Researcher: A binder covering acidic side chains must compensate them for the water they lose. That is the problem at this largely helical, carboxylate-rich site on an OsmC family peroxiredoxin from Halobacteria.

The target is: MPVRTSEATWRGDLRDGDGDFVVGDDVFEGEFTFVSRFQEGEEGKTNPEELIGAAHASCFSMALANGLAQDEYDPERIHTTASVHLEDGAITRIELDVEAEIPEIDDETFQEYVSEAKSGCPVSQALSAVEIEANATLA

The starting nanobody is: QVQLVESGGGLVQAGGSLRLSCAASGFRARVYSTAWYRQAPGKEREWVAAITGLRATKKYADSVKGRFTISRDNAKNTVYLQMNSLKPEDTAVYYCYVDRMGEYWGQGTQVTVSA

Here is the predicted structure of the unmutated complex.
Amino acid sequence: MPVRTSEATWRGDLRDGDGDFVVGDDVFEGEFTFVSRFQEGEEGKTNPEELIGAAHASCFSMALANGLAQDEYDPERIHTTASVHLEDGAITRIELDVEAEIPEIDDETFQEYVSEAKSGCPVSQALSAVEIEANATLA
Amino acid sequence: QVQLVESGGGLVQAGGSLRLSCAASGFRARVYSTAWYRQAPGKEREWVAAITGLRATKKYADSVKGRFTISRDNAKNTVYLQMNSLKPEDTAVYYCYVDRMGEYWGQGTQVTVSA
Repeated sequence: MPVRTSEATWRGDLRDGDGDFVVGDDVFEGEFTFVSRFQEGEEGKTNPEELIGAAHASCFSMALANGLAQDEYDPERIHTTASVHLEDGAITRIELDVEAEIPEIDDETFQEYVSEAKSGCPVSQALSAVEIEANATLA
Repeated sequence: QVQLVESGGGLVQAGGSLRLSCAASGFRARVYSTAWYRQAPGKEREWVAAITGLRATKKYADSVKGRFTISRDNAKNTVYLQMNSLKPEDTAVYYCYVDRMGEYWGQGTQVTVSA
């Protein structure tokens, strides 16, 4: 497996400084500040919590698709929204809200695959100190 | 943390039977496709059989159809390969395999079929 690289540069102090990041070989980049992370946000800027959320939602969706496809289900669409909670200087909880379109599957079976994807996705494993909940619906 | 451990190999005469076990830990095997592969000396590793997730669809290589049966005991988190009517050509190291957002292989178990 390849090693993946991302970079961030911060300038100044926490409250008045600013930062930017680059993911991979210029795949995308963004900006972050104290305001975008700890207050109401800033248009066009993001924060570490949103980046973790994107990584987690992506990893979960891939893991769910992998489990389903191996059992010959056809996951036409998996949409995952990650809500990342920062409390008292720590990321404490992530909620994964999932909507999926999968022909020929019943809800009980779907929930078993969701449960495995929640625990088995590599980002979930890396975030083992975080309380992770998955709420999934068949469309 | 994910671990696959094969057992049940050994020496058997042609026409005999063996049952291989693949004990899984660190994940629930019943929601993944588990496959058996084998590698004879000087040859490339080849696929033998697979059982899928909750549907438990069973698939076999042509060379073993009718002789080998794959199964899974969900309570024991273990996948089995029942090998009947064994031939010298079945002599190989047998490996258990799972793709759980990465490839996982057991250490293998030796099967030797004497003429």

Modeller: Every structure and effect on binding here is a computational judgement of a predicted interface, not a measurement. Numbering runs sequentially along each chain, without an antibody scheme, and mutations are always in the binder.

Researcher: In CDR2, T52 hydrogen-bonds to and rests against target D71, which the backbone of binder G53 also bonds. Is T52N+G53H predicted to improve on the start?

Modeller: No, it is a large step backward, with no reliable bound arrangement. Histidine may crowd a turn suited to glycine, though asparagine could also disturb the fit around target D71.

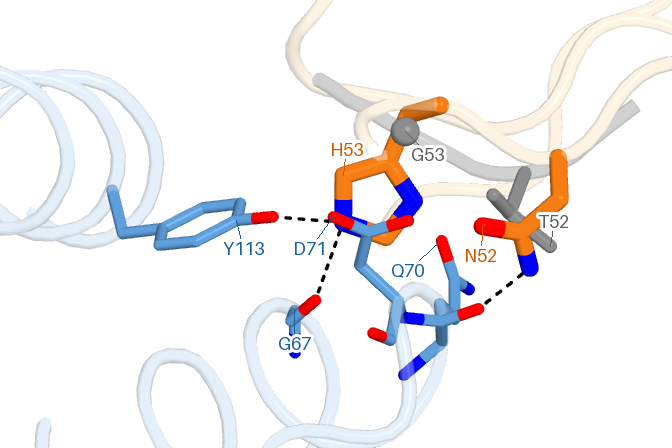
T52N+G53H is shown near target Q70, D71 and Y113, with old side chains gray, new ones orange and target residues blue. The close-ups each come from a single predicted structure, whose polar contacts are dashed; the description keeps to bonds found in a majority of the models.

Researcher: T52I+R100K changes that threonine and CDR3's R100, which forms a salt bridge with target E116 and touches target G120. How does predicted affinity change?

Modeller: Predicted affinity falls sharply, and the binder's placement becomes uncertain. Isoleucine lacks threonine's hydroxyl, while lysine keeps the charge without arginine's broad hydrogen-bonding group. Either loss could matter.

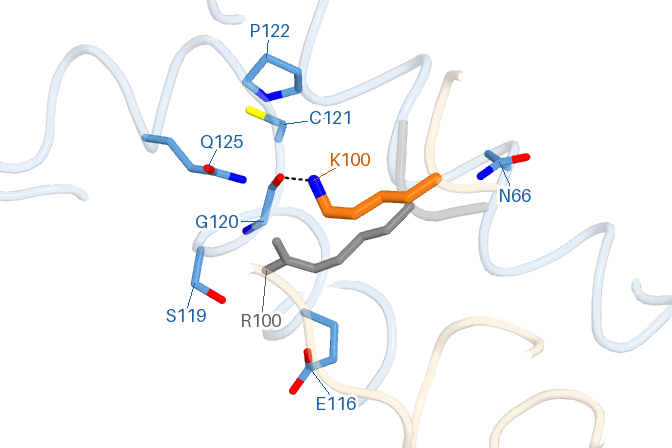
R100K is shown with target E116, G120 and P122.

Researcher: Binder R55 hydrogen-bonds to the target backbone at D71 and E72 and lies against target Y73, while binder K59 pairs with E72. Is R55Y+K59N predicted to bind more strongly?

Modeller: No, it appears to bind far more weakly, and no dependable pose emerges. Removing two positive charges beside an acidic loop is a plausible cause.

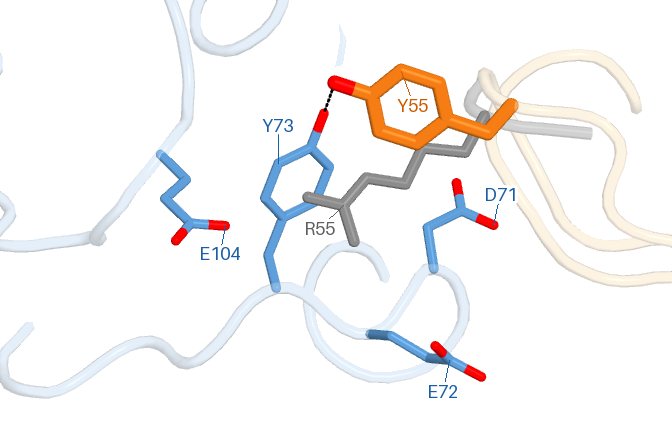
R55Y is shown beside target D71, E72, Y73 and E104.

Researcher: CDR1's S33 touches target Q70 and bonds to it through the backbone; CDR3's D99 makes backbone hydrogen bonds to target N66 and Q70. Does S33A+D99N impair binding?

Modeller: No, it improves predicted binding and becomes the incumbent. The backbone bonds persist, and binder M101 gains contact with target N66. Shedding a negative charge near an acidic surface may help, but alanine's contribution cannot be separated out.

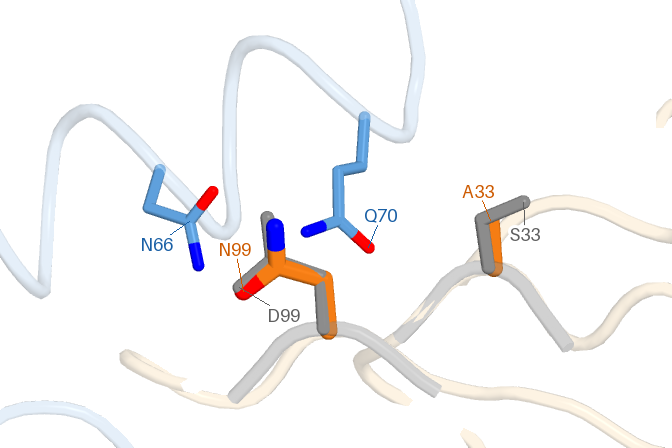
S33A+D99N is shown with target N66 and Q70.

Researcher: Binder Y32 touches and hydrogen-bonds to target E116. Binder L54 nestles against target T109, E112 and Y113, with backbone bonds to D71 and Y113. Is Y32N+L54R likely to make the binder stickier?

Modeller: No, it is predicted to be much less sticky, with no trustworthy pose. Asparagine may be too short to replace tyrosine, and arginine may fit poorly where leucine packs.

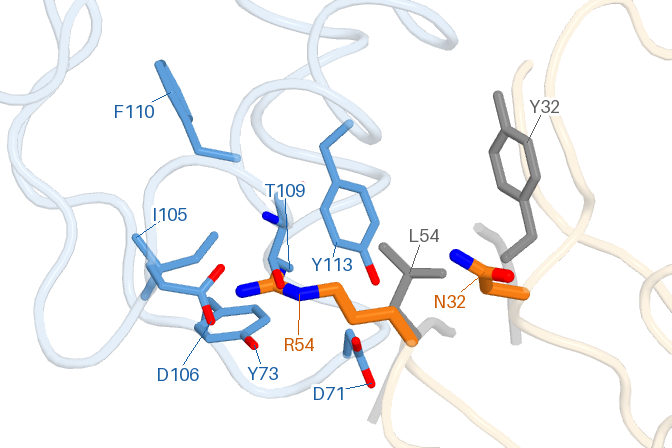
Y32N+L54R is laid onto the earlier design's pose, near target D71, T109 and Y113.

Researcher: Binder N99 bonds through its backbone to target N66 and Q70, next to the salt bridge from R100 to target E116. Tell me what N99Q+R100N does to affinity.

Modeller: It greatly lowers predicted affinity and leaves the contacts unresolved. Losing arginine's charge and reach is a likely cost, although glutamine may contribute.

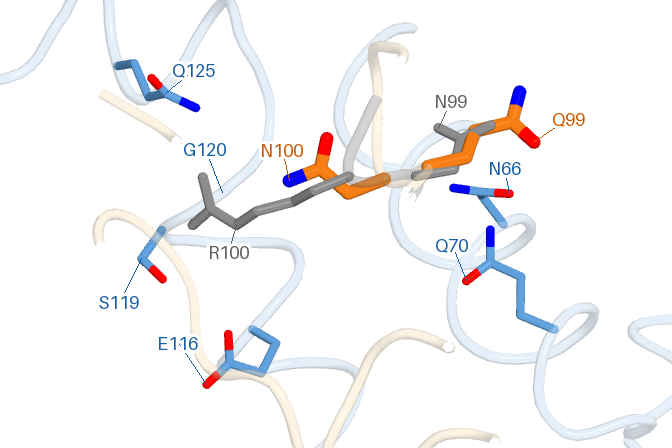
N99Q+R100N is shown with target N66, Q70 and E116.

Researcher: R55T+K59S replaces the basic residues that meet target D71, E72 and Y73. Is it predicted to beat the incumbent?

Modeller: No, it is a major step backward, without a convincing complex. Small polar groups fail as tyrosine and asparagine do, suggesting that at least one of these long, positive side chains matters.

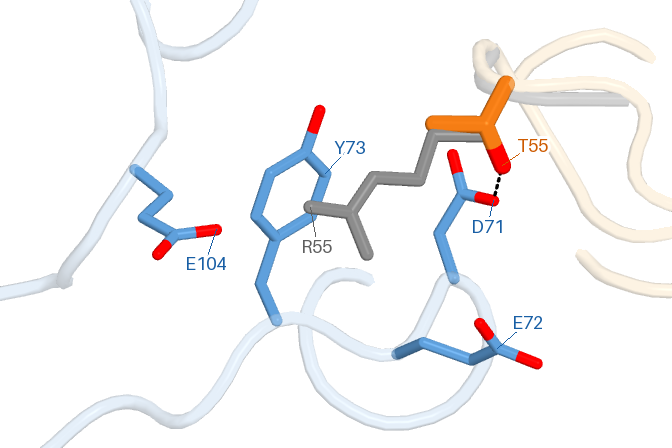
R55T is shown beside target D71, E72, Y73 and E104.

Researcher: CDR1's R28 hydrogen-bonds to target S115 and pairs with target E116, while binder N99 bonds to target N66 and Q70. What happens to predicted affinity with R28L+N99Y?

Modeller: It falls. L28 only grazes target E116. Y99 keeps the backbone bond to target Q70 and leans on N66 without bonding to it. The lost polar contacts may explain the decline, but neither mutation is isolated.

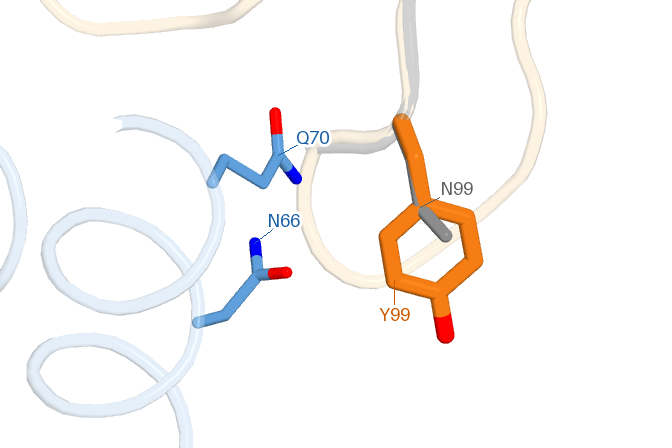
N99Y is shown with target N66 and Q70.

Researcher: CDR2's K58 has no lasting target contact, whereas R100 pairs with target E116. Is K58T+R100F expected to bind more strongly?

Modeller: No, predicted binding is far weaker, and the pose is unclear. Phenylalanine cannot form the salt bridge. Every replacement of R100 so far fares badly, which points to arginine, though each comes with another mutation.

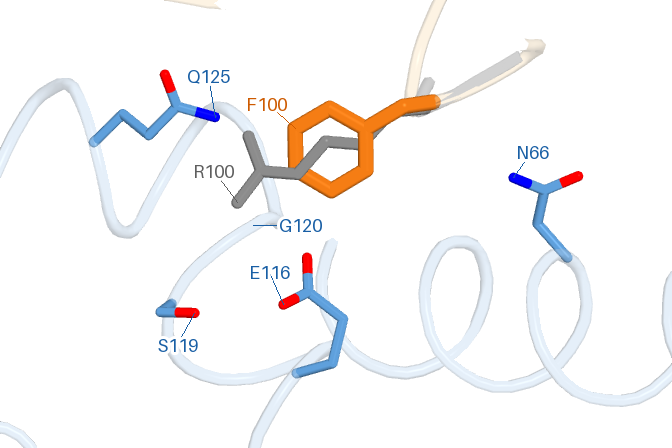
R100F is laid onto the earlier design's pose, near target E116, S119 and G120.

Researcher: In CDR1, R30 forms a salt bridge with target E112, and V31 sits against target Y113 and E116. Does R30K+V31T impair binding?

Modeller: No, modelled binding improves, and both mutations join the incumbent. K30 and T31 keep the same partners, while binder R28 loses its bonds to target S115 and E116. These contacts do not explain the gain.

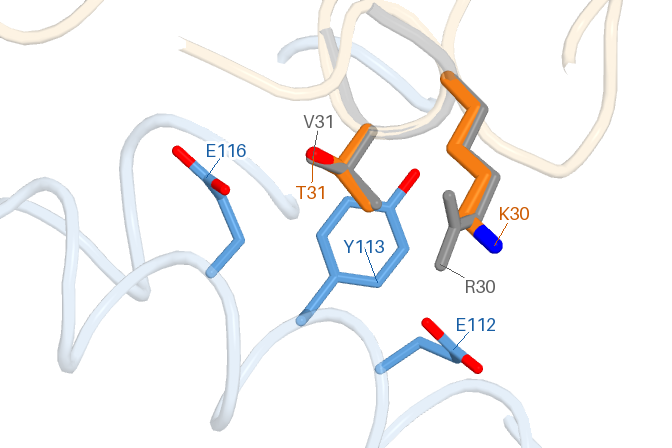
R30K+V31T is shown with target E112, Y113 and E116.

Researcher: CDR1's T34 makes no consistent target contact, and CDR2's T57 just brushes target E72. Is T34V+T57F likely to be stickier?

Modeller: Yes, it is predicted to be stickier and is carried forward. F57 packs against target E72, while V34 stays out of contact. Binder R55 gains a salt bridge to target E104, and binder R28 regains its bond to target S115. The ring may supply useful contact area, though valine could help indirectly.

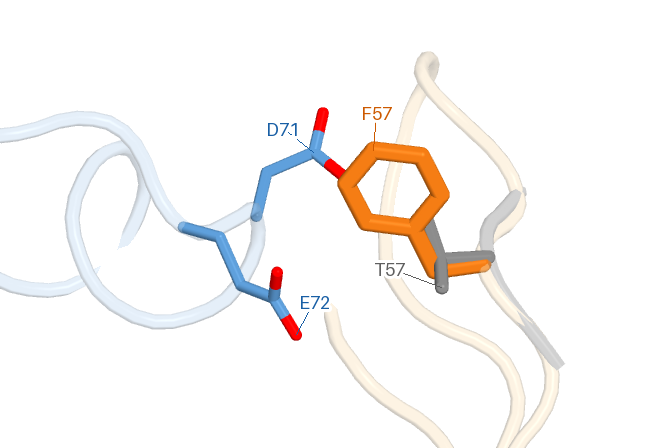
T57F is shown beside target D71 and E72.

Researcher: Binder Y32 still bonds to target E116, and K59 pairs with target E72. What does Y32R+K59R do to affinity?

Modeller: It leaves predicted affinity about unchanged, so the incumbent stays. R32 forms a salt bridge with target E116 and a hydrogen bond to target N66; R59 keeps the E72 pairing. However, binder R28, K30 and N99 lose their bonds to target S115, E112 and N66 respectively, so gains and losses may cancel.

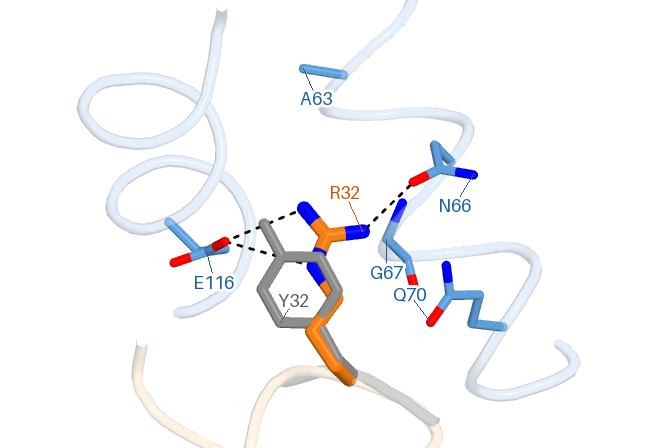
Y32R is shown with target N66, Q70 and E116.

Researcher: Binder G53 bonds to target D71, and N99 to target N66 and Q70, all through the backbone. Is G53R+N99L a predicted improvement?

Modeller: No, it is a large setback, with no credible docking. Backbone bonds still depend on side chains fitting, and arginine may lack room at position 53. Leucine's share is unknown.

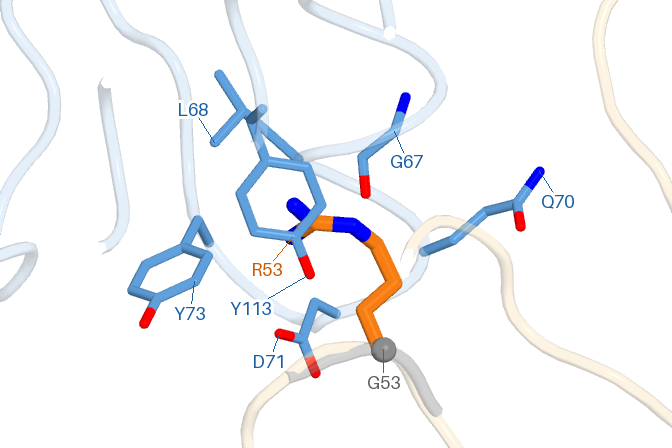
G53R is laid onto the earlier design's pose, near target G67, D71 and Y113.

Researcher: G53D+N99D alters the same backbone-bonding pair, restoring the original aspartate at 99. How does predicted affinity respond?

Modeller: It drops steeply, and no clear binding mode remains. The starting design accommodates D99, so suspicion falls more on G53D, which would put bulk and negative charge beside target D71.

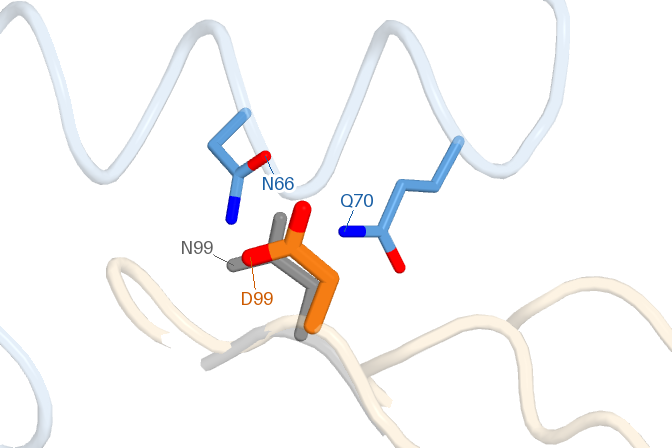
N99D is laid onto the earlier design's pose, beside target N66 and Q70.

Researcher: Binder Y32 hydrogen-bonds to target E116, and L54 packs against target T109, E112 and Y113. Is Y32F+L54I predicted to bind more strongly?

Modeller: No, it appears comparable, and the incumbent stays. I54 preserves leucine's contacts. F32 touches target E116 without the hydrogen bond, and binder R28 loses its bond to target S115. The tyrosine hydroxyl seems dispensable when packing is preserved.

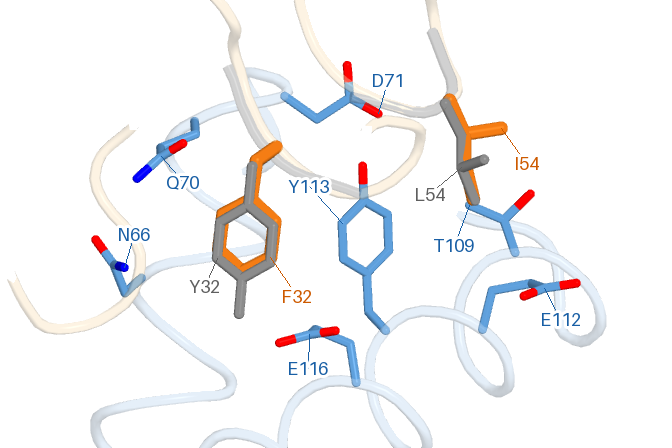
Y32F+L54I is shown with target T109, E112, Y113 and E116.

Researcher: Which design is best overall?

Modeller: The one carrying R30K+V31T+S33A+T34V+T57F+D99N. It is predicted to bind far better than the start, with a confidently modelled interface.

Its sequence is: QVQLVESGGGLVQAGGSLRLSCAASGFRAKTYAVAWYRQAPGKEREWVAAITGLRAFKKYADSVKGRFTISRDNAKNTVYLQMNSLKPEDTAVYYCYVNRMGEYWGQGTQVTVSA

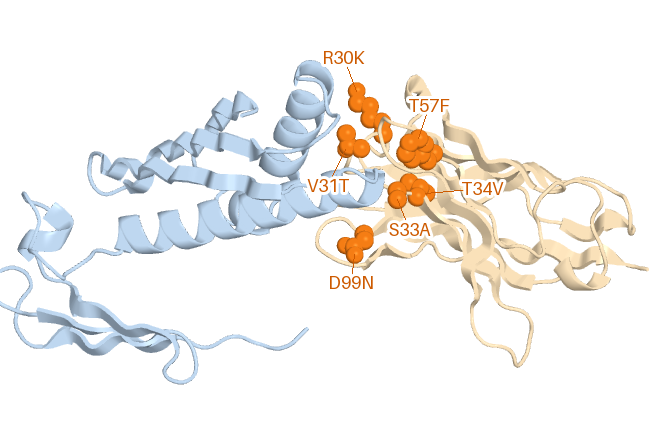
The final complex shows the target in pale blue and the binder in pale orange, with side chains that differ from the start as orange spheres.

Researcher: What does this target want from a binder?

Modeller: The predictions favor positive side chains facing its carboxylates: binder K30 at target E112, R28 and R100 at target E116, R55 at target E104, and K59 at target E72. Lysine and arginine both make the pairing at 30 and 59, while arginine looks safest at 55 and 100.

Around target D71, they favor binder T52's hydroxyl, glycine at 53, and leucine or isoleucine at 54. Further packing comes from binder T31, a large side chain at 32, F57, and M101, which covers target M62, A63, N66 and P122. Small A33 and neutral N99 in the binder supply backbone bonds to target Q70.

Because the mutations come in pairs, these individual preferences are inferences. The predictions argue against enlarging binder position 53, putting charge at 53 or 54, and stripping the basic residues that meet the target's acids.